Client: Which surface of the target, bacterial translation initiation factor IF-3, does this minibinder cover?

Target: MIDRPAPGQVRLIDDEGNQVGVVELNAALEMAQERDLDLVEMNPNSDPPLCKLMDFGKFKYDQSKNSKQVQKVRKIKEVKLRPKTERHDLDVKLKRARNFLEDGHKVLVTMVFRGREQRHPDLGRDVLLRFFGELEELAKMEREPVQEARNRMAMVLAKKK

Starting binder: PELSEDEIRELRLYVFLIFDADFRIEGDTVIVTLPEDSPAGAIYFKESDFARRIREIFRMYMQ

The two are predicted to dock like this:
């Protein structure tokens, strides 16, 4: 797997639309930081690549909140489980996850471990996999369960095509 | 500042959830190459600011 190396220089357009010109990557990043913005490569095929300063996180978020253009901006919904989640509570969480998936959201399923439970991550992984199994007809596993911290393991589910 | 292994795992999860992408570090720069169907090709960050900025964006998505 080969990723493109970072460019040495970029053609920069600032957040007001002004053409700053060709600058070193580090200089562009300093400008972005000073303005609390992101450095976004719009056209990688130009030489040097064309980049813009913008708040990319807010840009994507505002697109997701503006429902009148019917854009498919997926949100992230979290469902939390414990290693000893009871059957009834599991069913409630399955229904919630199913609704999120049907609405087109990604579902972050988080297993939370407390105390001695942290000694047995395999038990939490088993619960996560069984949870996925109950949703397998409508969901795919985009990320398998991964221990993110001592007290936390997570997987990512998304709607099937 | 140096990112711990736990922080790297956290940030990889967030970058995946936000951008459907991974990241790599080249010197003091972090590169997130975006998927082909994205409106942009990549996003660049200073390594020293990366964790802060990604967590900020992630909080906007957790609604």
């Amino acid at each position: 797997m080969i990723d493109r190396p970072a460019p040495g220089q970029v053609r920069l357009i600032d957040d007001e639309g002004n053409q700053v010109g060709v600058v070193e990557l580090n200089a562009a990043l300093e400008m972005a930081q000073e303005r609390d913005l992101d450095l976004v490569e719009m056209n990688p095929n130009s030489d040097p690549p064309l980049c813009k300063l913008m708040d990319f996180g807010k840009f994507k978020y505002d697109q997701s909140k503006n429902s009148k253009q019917v854009q498919k901006v997926r949100k992230i919904k979290e469902v939390k489980l414990r290693p000893k989640t009871e059957r009834h509570d599991l069913d409630v969480k399955l229904k919630r996850a199913r609704n999120f998936l049907e609405d087109g959201h990604k579902v972050l399923v988080t297993m939370v471990f407390r105390g001695r439970e942290q000694r047995h991550p395999d038990l939490g992984r088993d619960v996560l996999l069984r949870f996925f199994g109950e949703l397998e007809e409508l969901a795919k596993m985009e990320r398998e369960p991964v221990q993110e911290a001592r007290n936390r393991m997570a997987m990512v589910l998304a709607k099937k095509k | 500042p140096e990112l711990s292994e736990d922080e790297i795992r956290e940030l990889r999860l967030y970058v995946f959830l936000i951008f459907d992408a991974d990241f790599r570090i080249e010197g003091d720069t972090v590169i997130v190459t975006l998927p082909e169907d994205s409106p942009a090709g990549a996003i660049y960050f200073k390594e020293s600011d990366f964790a802060r900025r990604i967590r900020e964006i992630f909080r906007m998505y957790m609604q």

Consultant: It covers the N-terminal loop, an exposed strand around Leu39 and Glu41, neighbouring helices, and a sheet carrying Ile76, Leu108 and Val156. Every structure and effect here is computed, resting on a model's assessment of the interface rather than on measurement. Each trial alters the binder and is compared with the parent sequence, the best design so far.

Client: Take p.Lys46Phe, p.Arg53Asn and p.Phe58Met. Lys46, in the third strand, touches target Leu29 and Gln33. In the second helix, Arg53 pairs with target Asp38 and Asp55, and Phe58 meets target Ile76.

Consultant: This ranks far lower, with no reliable binding arrangement. Removing two positive charges near an acidic patch may contribute, but the replacements cannot be separated.

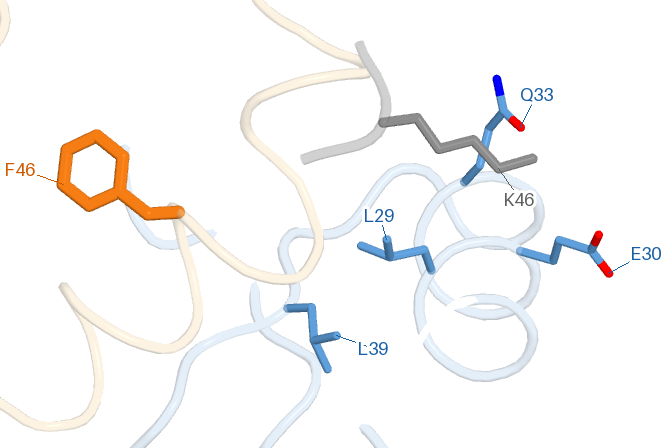
The p.Lys46Phe replacement overlaid on the parent pose, with the old side chain gray, the new one orange, and target Leu29, Glu30, Gln33 and Leu39 blue. Only one of the repeated predictions is pictured each time, with dashes for its possible hydrogen bonds; some don't hold up in repeat predictions, and the text doesn't count them.

Client: And p.Arg24Lys with p.Phe45Ile? First-strand Arg24 binds target Asp3 and the Arg4 backbone; third-strand Phe45 grazes target Leu29 and Asp38.

Consultant: Predicted affinity is essentially unchanged, so the parent sequence stays. Lysine keeps the salt bridge and hydrogen bond, suggesting either positive side chain serves. Ile45 remains peripheral.

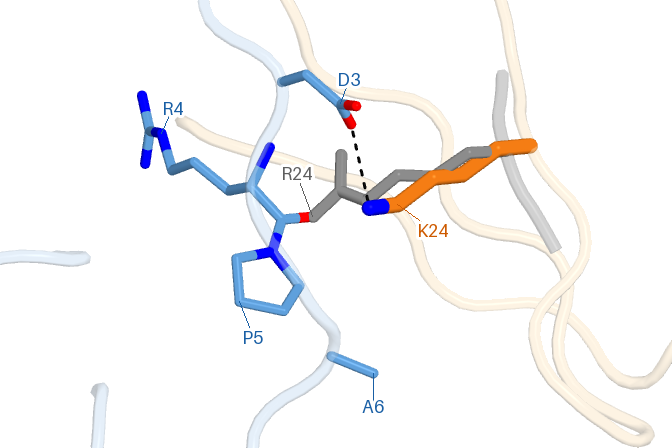
The p.Arg24Lys replacement beside target Asp3, Arg4, Pro5 and Ala6.

Client: What about p.Glu10Asn, p.Glu26Asp and p.Ile43Asp? First-helix Glu10 brushes target Glu148, first-strand Glu26 contacts target Pro5 and Ala6, and third-strand Ile43 rests on target Phe56.

Consultant: The design ranks far lower and has no dependable pose. A charge against an aromatic ring, where a hydrophobic side chain belongs, is a plausible cause.

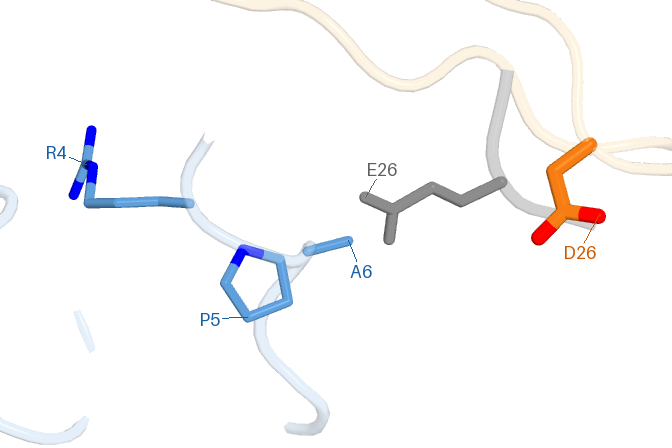
The p.Glu26Asp replacement overlaid on the parent pose, near target Arg4, Pro5 and Ala6.

Client: How about p.Leu17Phe and p.Ile57Ala? First-helix Leu17 lies against target Ile76, Leu108 and Val156; second-helix Ile57 touches target Gly57.

Consultant: The ranking holds about level, and neither is kept. Phe17 meets the same hydrophobic residues, which apparently accommodate a ring, while Ala57 touches target Phe56.

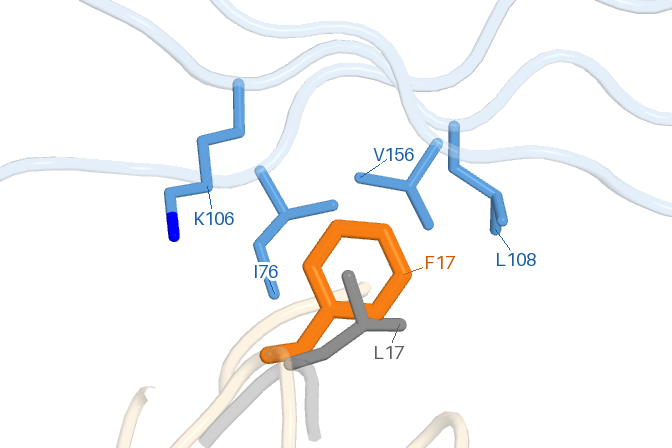
The p.Leu17Phe replacement among target Ile76, Lys106, Leu108 and Val156.

Client: Consider p.Leu13Asn and p.Arg53Trp. First-helix Leu13 contacts target Leu108, Arg143 and Glu148, and Arg53 has its two salt bridges.

Consultant: Predicted affinity is much lower. Asn13 hydrogen-bonds to target Glu148 but leaves Leu108, and Trp53 merely leans on target Asp36. The new contacts probably cannot repay the lost hydrophobic and charge interactions.

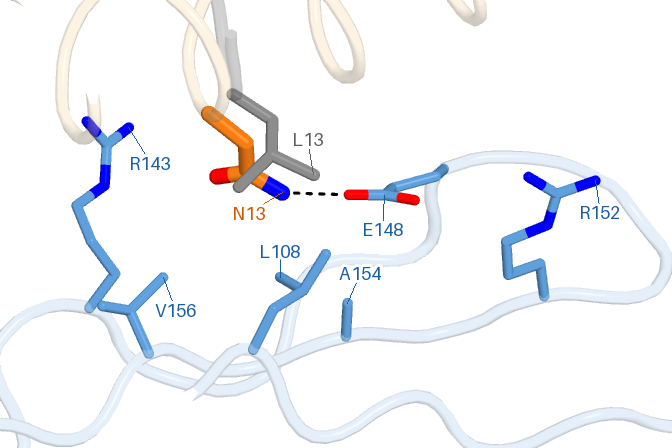
The p.Leu13Asn replacement with target Leu108, Arg143, Glu148 and nearby residues.

Client: What of p.Lys46Arg with p.Arg53Met? Lys46 hydrogen-bonds to target Gln33, and Arg53 faces the aspartates.

Consultant: That ranks lower. Arg46 bonds to the target Asn26 backbone instead, while Met53 touches target Leu37 and Asp38 without salt bridges. Every loss of Arg53 so far accompanies a decline, suggesting its charge matters.

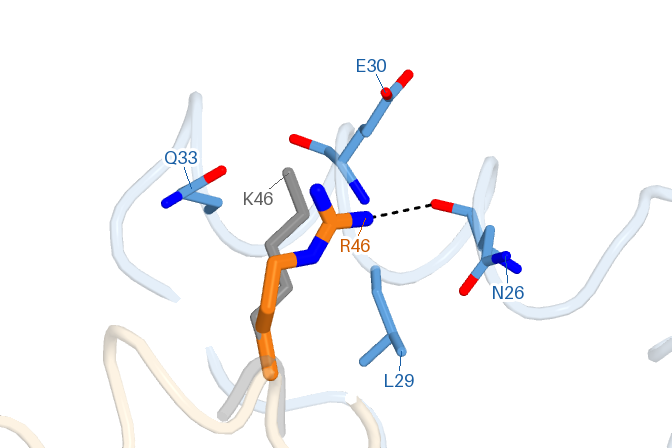
The p.Lys46Arg replacement near target Asn26, Leu29, Glu30 and Gln33.

Client: And p.Glu10Arg, p.Glu26Asp and p.Ile57Pro? The old residues skim target Glu148, hold target Pro5 and Ala6, and touch target Gly57, respectively.

Consultant: There is no real change in rank, and the parent sequence stands. Arg10 gains a salt bridge to target Glu148, though binder Leu13 loses target Leu108. Asp26 and Pro57 preserve their contacts, so Asp26 seems an unlikely cause of the earlier collapse.

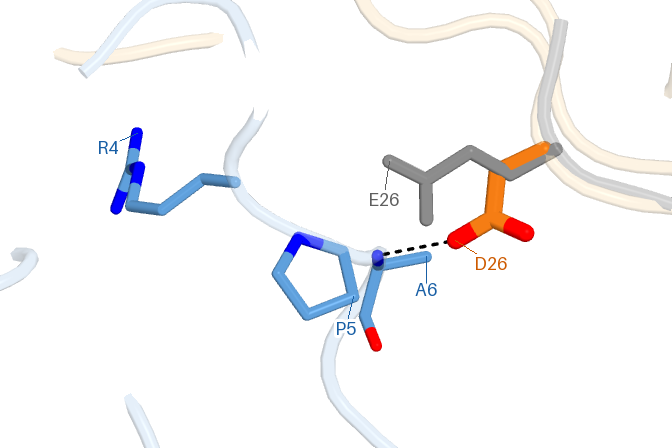
The p.Glu26Asp replacement beside target Arg4, Pro5 and Ala6.

Client: What happens with p.Phe16Pro and p.Gly41His? First-helix Phe16 lies on target Glu142, Arg143 and Val156. Third-strand Gly41 pairs backbones with target Glu41.

Consultant: Predicted affinity is higher, and both enter the parent sequence. His41 keeps the pairing and adds side-chain contact with target Glu41 and Pro44, perhaps filling space that glycine leaves empty. Pro16 only brushes target Arg143, so its contacts explain no gain; neither replacement is tested alone.

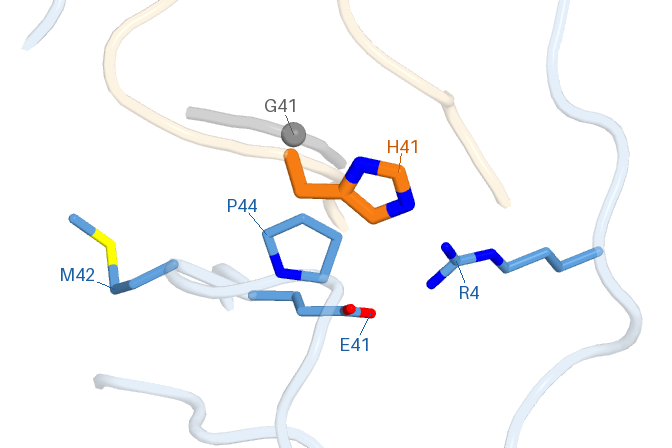
The p.Gly41His replacement with target Arg4, Glu41, Met42 and Pro44.

Client: Now p.His41Pro and p.Asp49Gln? His41 has those strand contacts, and second-helix Asp49 touches target Gln33.

Consultant: The pair ranks lower. Gln49 retains its contact. Pro41 sits against target Glu41, Met42 and Pro44 but loses the backbone hydrogen bond. Proline has no amide hydrogen to donate, which likely weakens strand pairing.

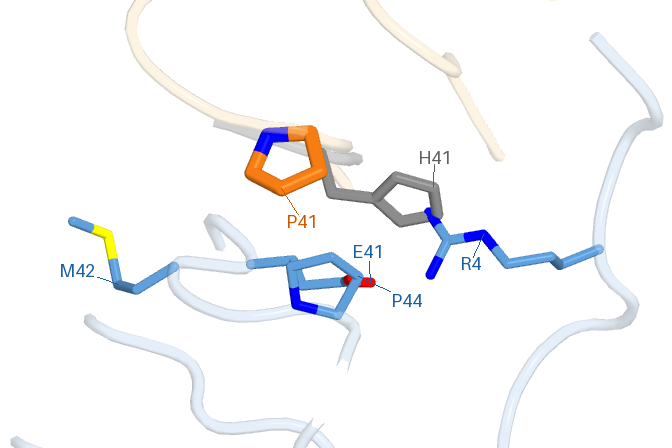
The p.His41Pro replacement with target Arg4, Glu41, Met42 and Pro44.

Client: How do p.Glu26Leu, p.Tyr44His and p.Arg52Leu fare? Glu26 bonds to the target Ala6 backbone. Third-strand Tyr44 nestles among target Ala6, Pro7, Leu25 and Leu39, and second-helix Arg52 pairs with target Asp36.

Consultant: They give lower predicted affinity. Leu26 loses the hydrogen bond, the smaller His44 keeps most contacts but misses target Ala6, and Leu52 makes no lasting contact. Any of these losses could contribute.

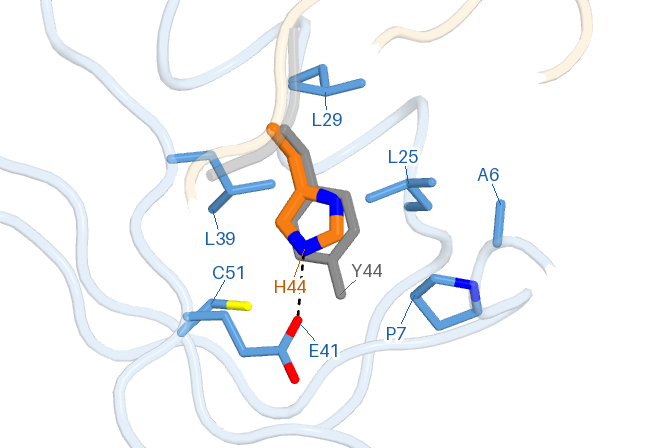
The p.Tyr44His replacement among target Ala6, Pro7, Leu25, Leu39 and their neighbours.

Client: What about p.Ala42Arg, p.Glu56Leu and p.Ile57Lys? Third-strand Ala42 pairs backbones with target Glu41. In the second helix, Glu56 sits near target Asp36, and Ile57 skims target Asp38 and Gly57.

Consultant: This ranks higher and becomes the parent sequence. Arg42 keeps the pairing, forms a salt bridge with target Asp3 and bonds to the Arg4 and Pro5 backbones, despite Arg4's like charge. Lys57 pairs with target Asp38, and Leu56 removes a likely repulsion without making steady contact. Together they appear to suit the acidic surface better.

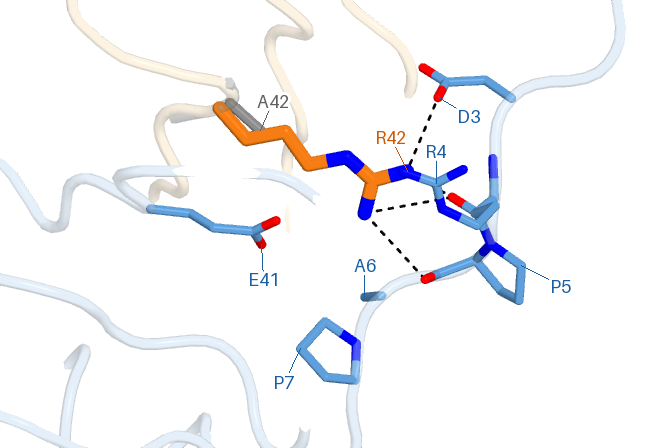
The p.Ala42Arg replacement beside target Asp3 through Pro7 and Glu41.

Client: Take p.Arg52Phe, p.Lys57Glu and p.Gln63His. Arg52 and Lys57 pair with target Asp36 and Asp38; terminal Gln63 has no steady partner.

Consultant: Predicted affinity is lower. Both salt bridges vanish, Glu57 approaches target Asp55, and His63 just grazes target Lys75. Swapping attraction for repulsion probably accounts for the decline.

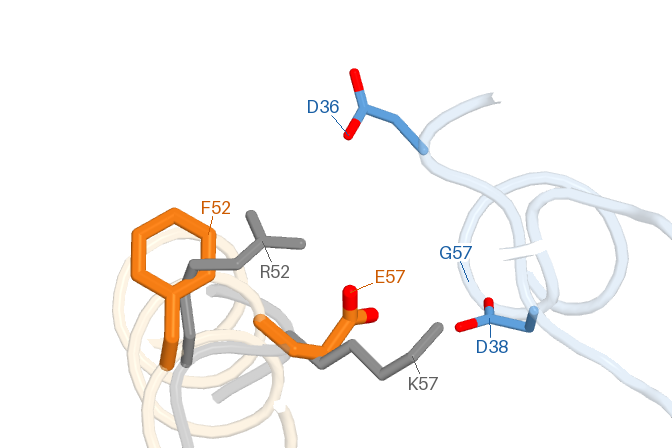
The p.Lys57Glu and p.Arg52Phe replacements near target Asp36, Asp38 and Gly57.

Client: And p.Leu13Phe, p.Ile31Ala and p.Ile43Glu? Leu13 touches target Leu108 and Glu148, second-strand Ile31 meets target Ala6, and Ile43 rests on target Phe56.

Consultant: The variant ranks far lower, and the model cannot place it confidently. An acid at binder position 43 is again suspect, though crowding at 13 or lost bulk at 31 could matter.

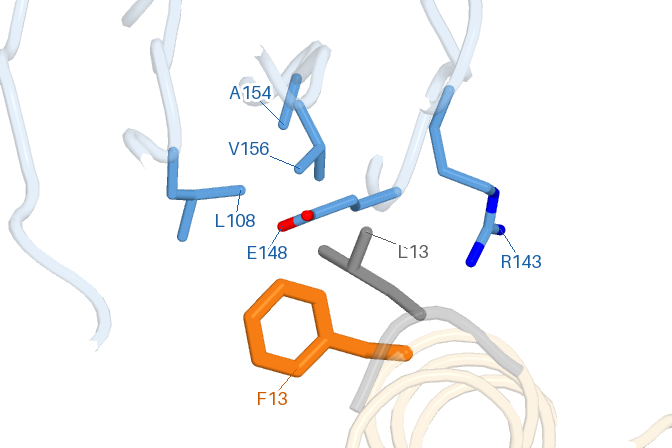
The p.Leu13Phe replacement overlaid on the parent pose, near target Leu108, Arg143, Glu148, Ala154 and Val156.

Client: Consider p.His41Val with p.Lys46Trp. His41 now contacts target Glu41 through Pro44; Lys46 meets target Leu29 and Gln33.

Consultant: Predicted affinity stays about the same, so neither is adopted. Val41 retains backbone pairing with target Glu41 and similar side-chain contacts, suggesting histidine is not essential. Trp46 spreads over target Asn26, Leu29 and Gln33, perhaps offsetting its lost hydrogen bond. The charge at 46 therefore seems dispensable.

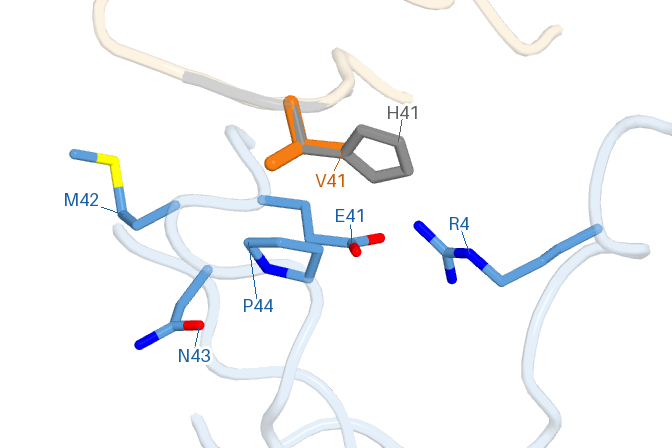
The p.His41Val replacement with target Arg4 and Glu41 through Pro44.

Client: What of p.Arg42Tyr and p.Lys46Arg? Arg42 holds the target's N-terminal loop, and Lys46 bonds to target Gln33.

Consultant: These rank lower. Tyr42 keeps only its contacts with target Glu41. Arg46 gains a salt bridge to target Glu30, which apparently fails to compensate for releasing the loop.

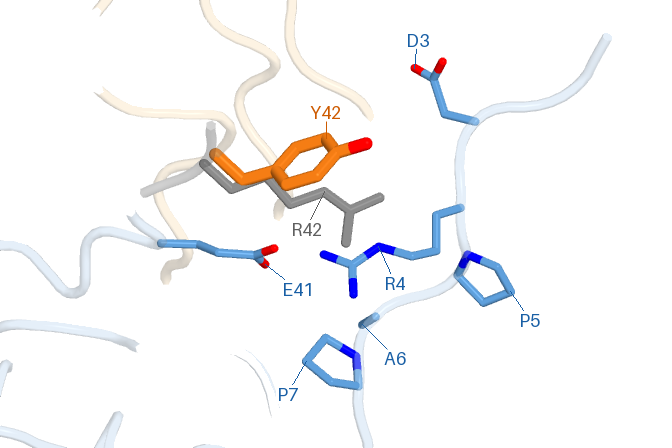
The p.Arg42Tyr replacement beside target Asp3 through Pro7 and Glu41.

Client: How about p.Arg12Glu and p.Ile43Trp? First-helix Arg12 makes a backbone hydrogen bond to target Arg143, and Ile43 lies against target Phe56.

Consultant: It ranks far lower, without a trustworthy pose. Tryptophan is hydrophobic but may be too bulky here, although the charge reversal at 12 could also contribute.

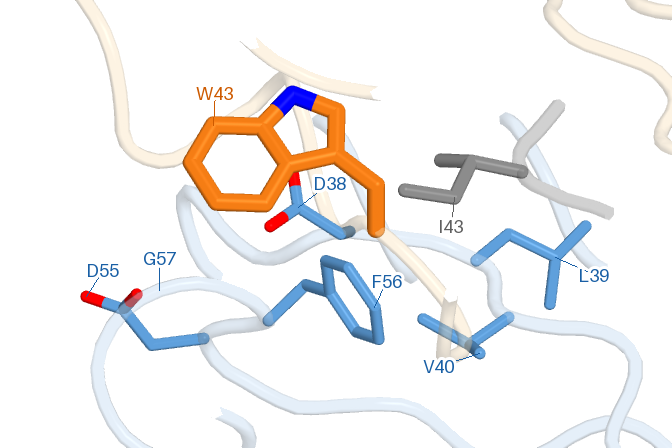
The p.Ile43Trp replacement overlaid on the parent pose, near target Asp38 through Val40 and Asp55 through Gly57.

Client: And p.Pro39Ala with p.Arg42Glu? Loop residue Pro39 touches target Phe56 and Phe59, while Arg42 pairs with target Asp3.

Consultant: Lower predicted affinity results. Ala39 keeps only target Phe59, and Glu42 loses the N-terminal loop while putting a like charge beside target Glu41. As with tyrosine, losing arginine's polar contacts probably hurts.

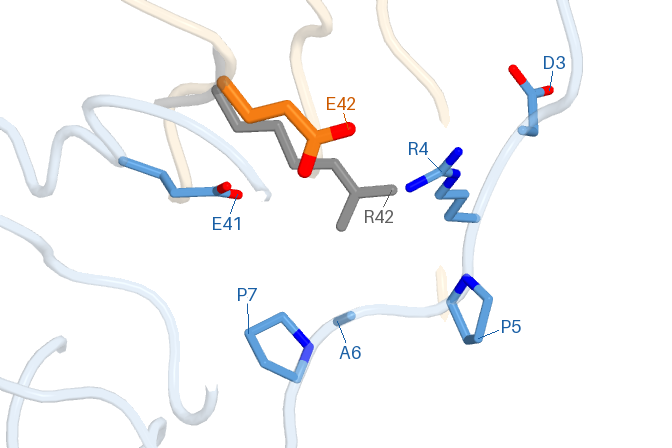
The p.Arg42Glu replacement beside target Asp3 through Pro7 and Glu41.

Client: Which design comes out best overall?

Consultant: The one carrying p.Phe16Pro, p.Gly41His, p.Ala42Arg, p.Glu56Leu and p.Ile57Lys. It ranks far higher than the start, with a confidently predicted interface.

Final binder: PELSEDEIRELRLYVPLIFDADFRIEGDTVIVTLPEDSPAHRIYFKESDFARRIRLKFRMYMQ

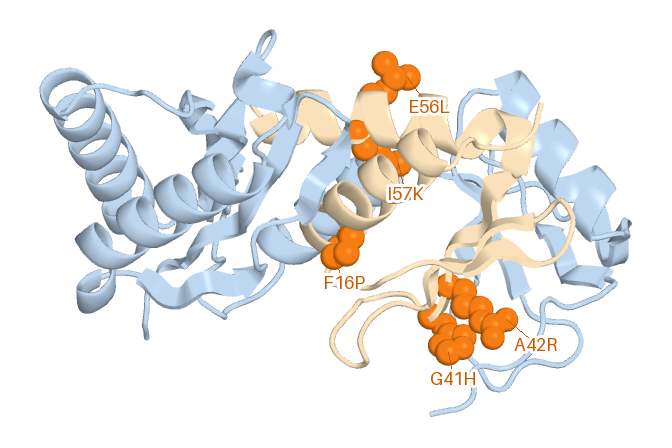
The final complex, with the target pale blue, the binder pale orange, and side chains differing from the start as orange spheres.

Client: So what does this target want from a binder?

Consultant: The predictions favor a strand at binder positions 41 to 44 paired with the target's exposed strand: histidine or valine at 41, arginine at 42 reaching target Asp3, isoleucine at 43 against target Phe56, and tyrosine at 44 near target Leu25 and Leu39.

Around it, they favor positive side chains at binder 24 for target Asp3, and at 52, 53 and 57 for target Asp36 and Asp38. Binder 26 suits a carboxylate that bonds to the target Ala6 backbone. Leucine at 13 and leucine or phenylalanine at 17 cover the hydrophobic sheet, while 46 accepts lysine or tryptophan.

They disfavor proline at 41, acids at 42, 43 or 57, a bulky ring at 43, and losing the arginines at 52 and 53. Because the replacements come in groups, each single-position preference remains an inference.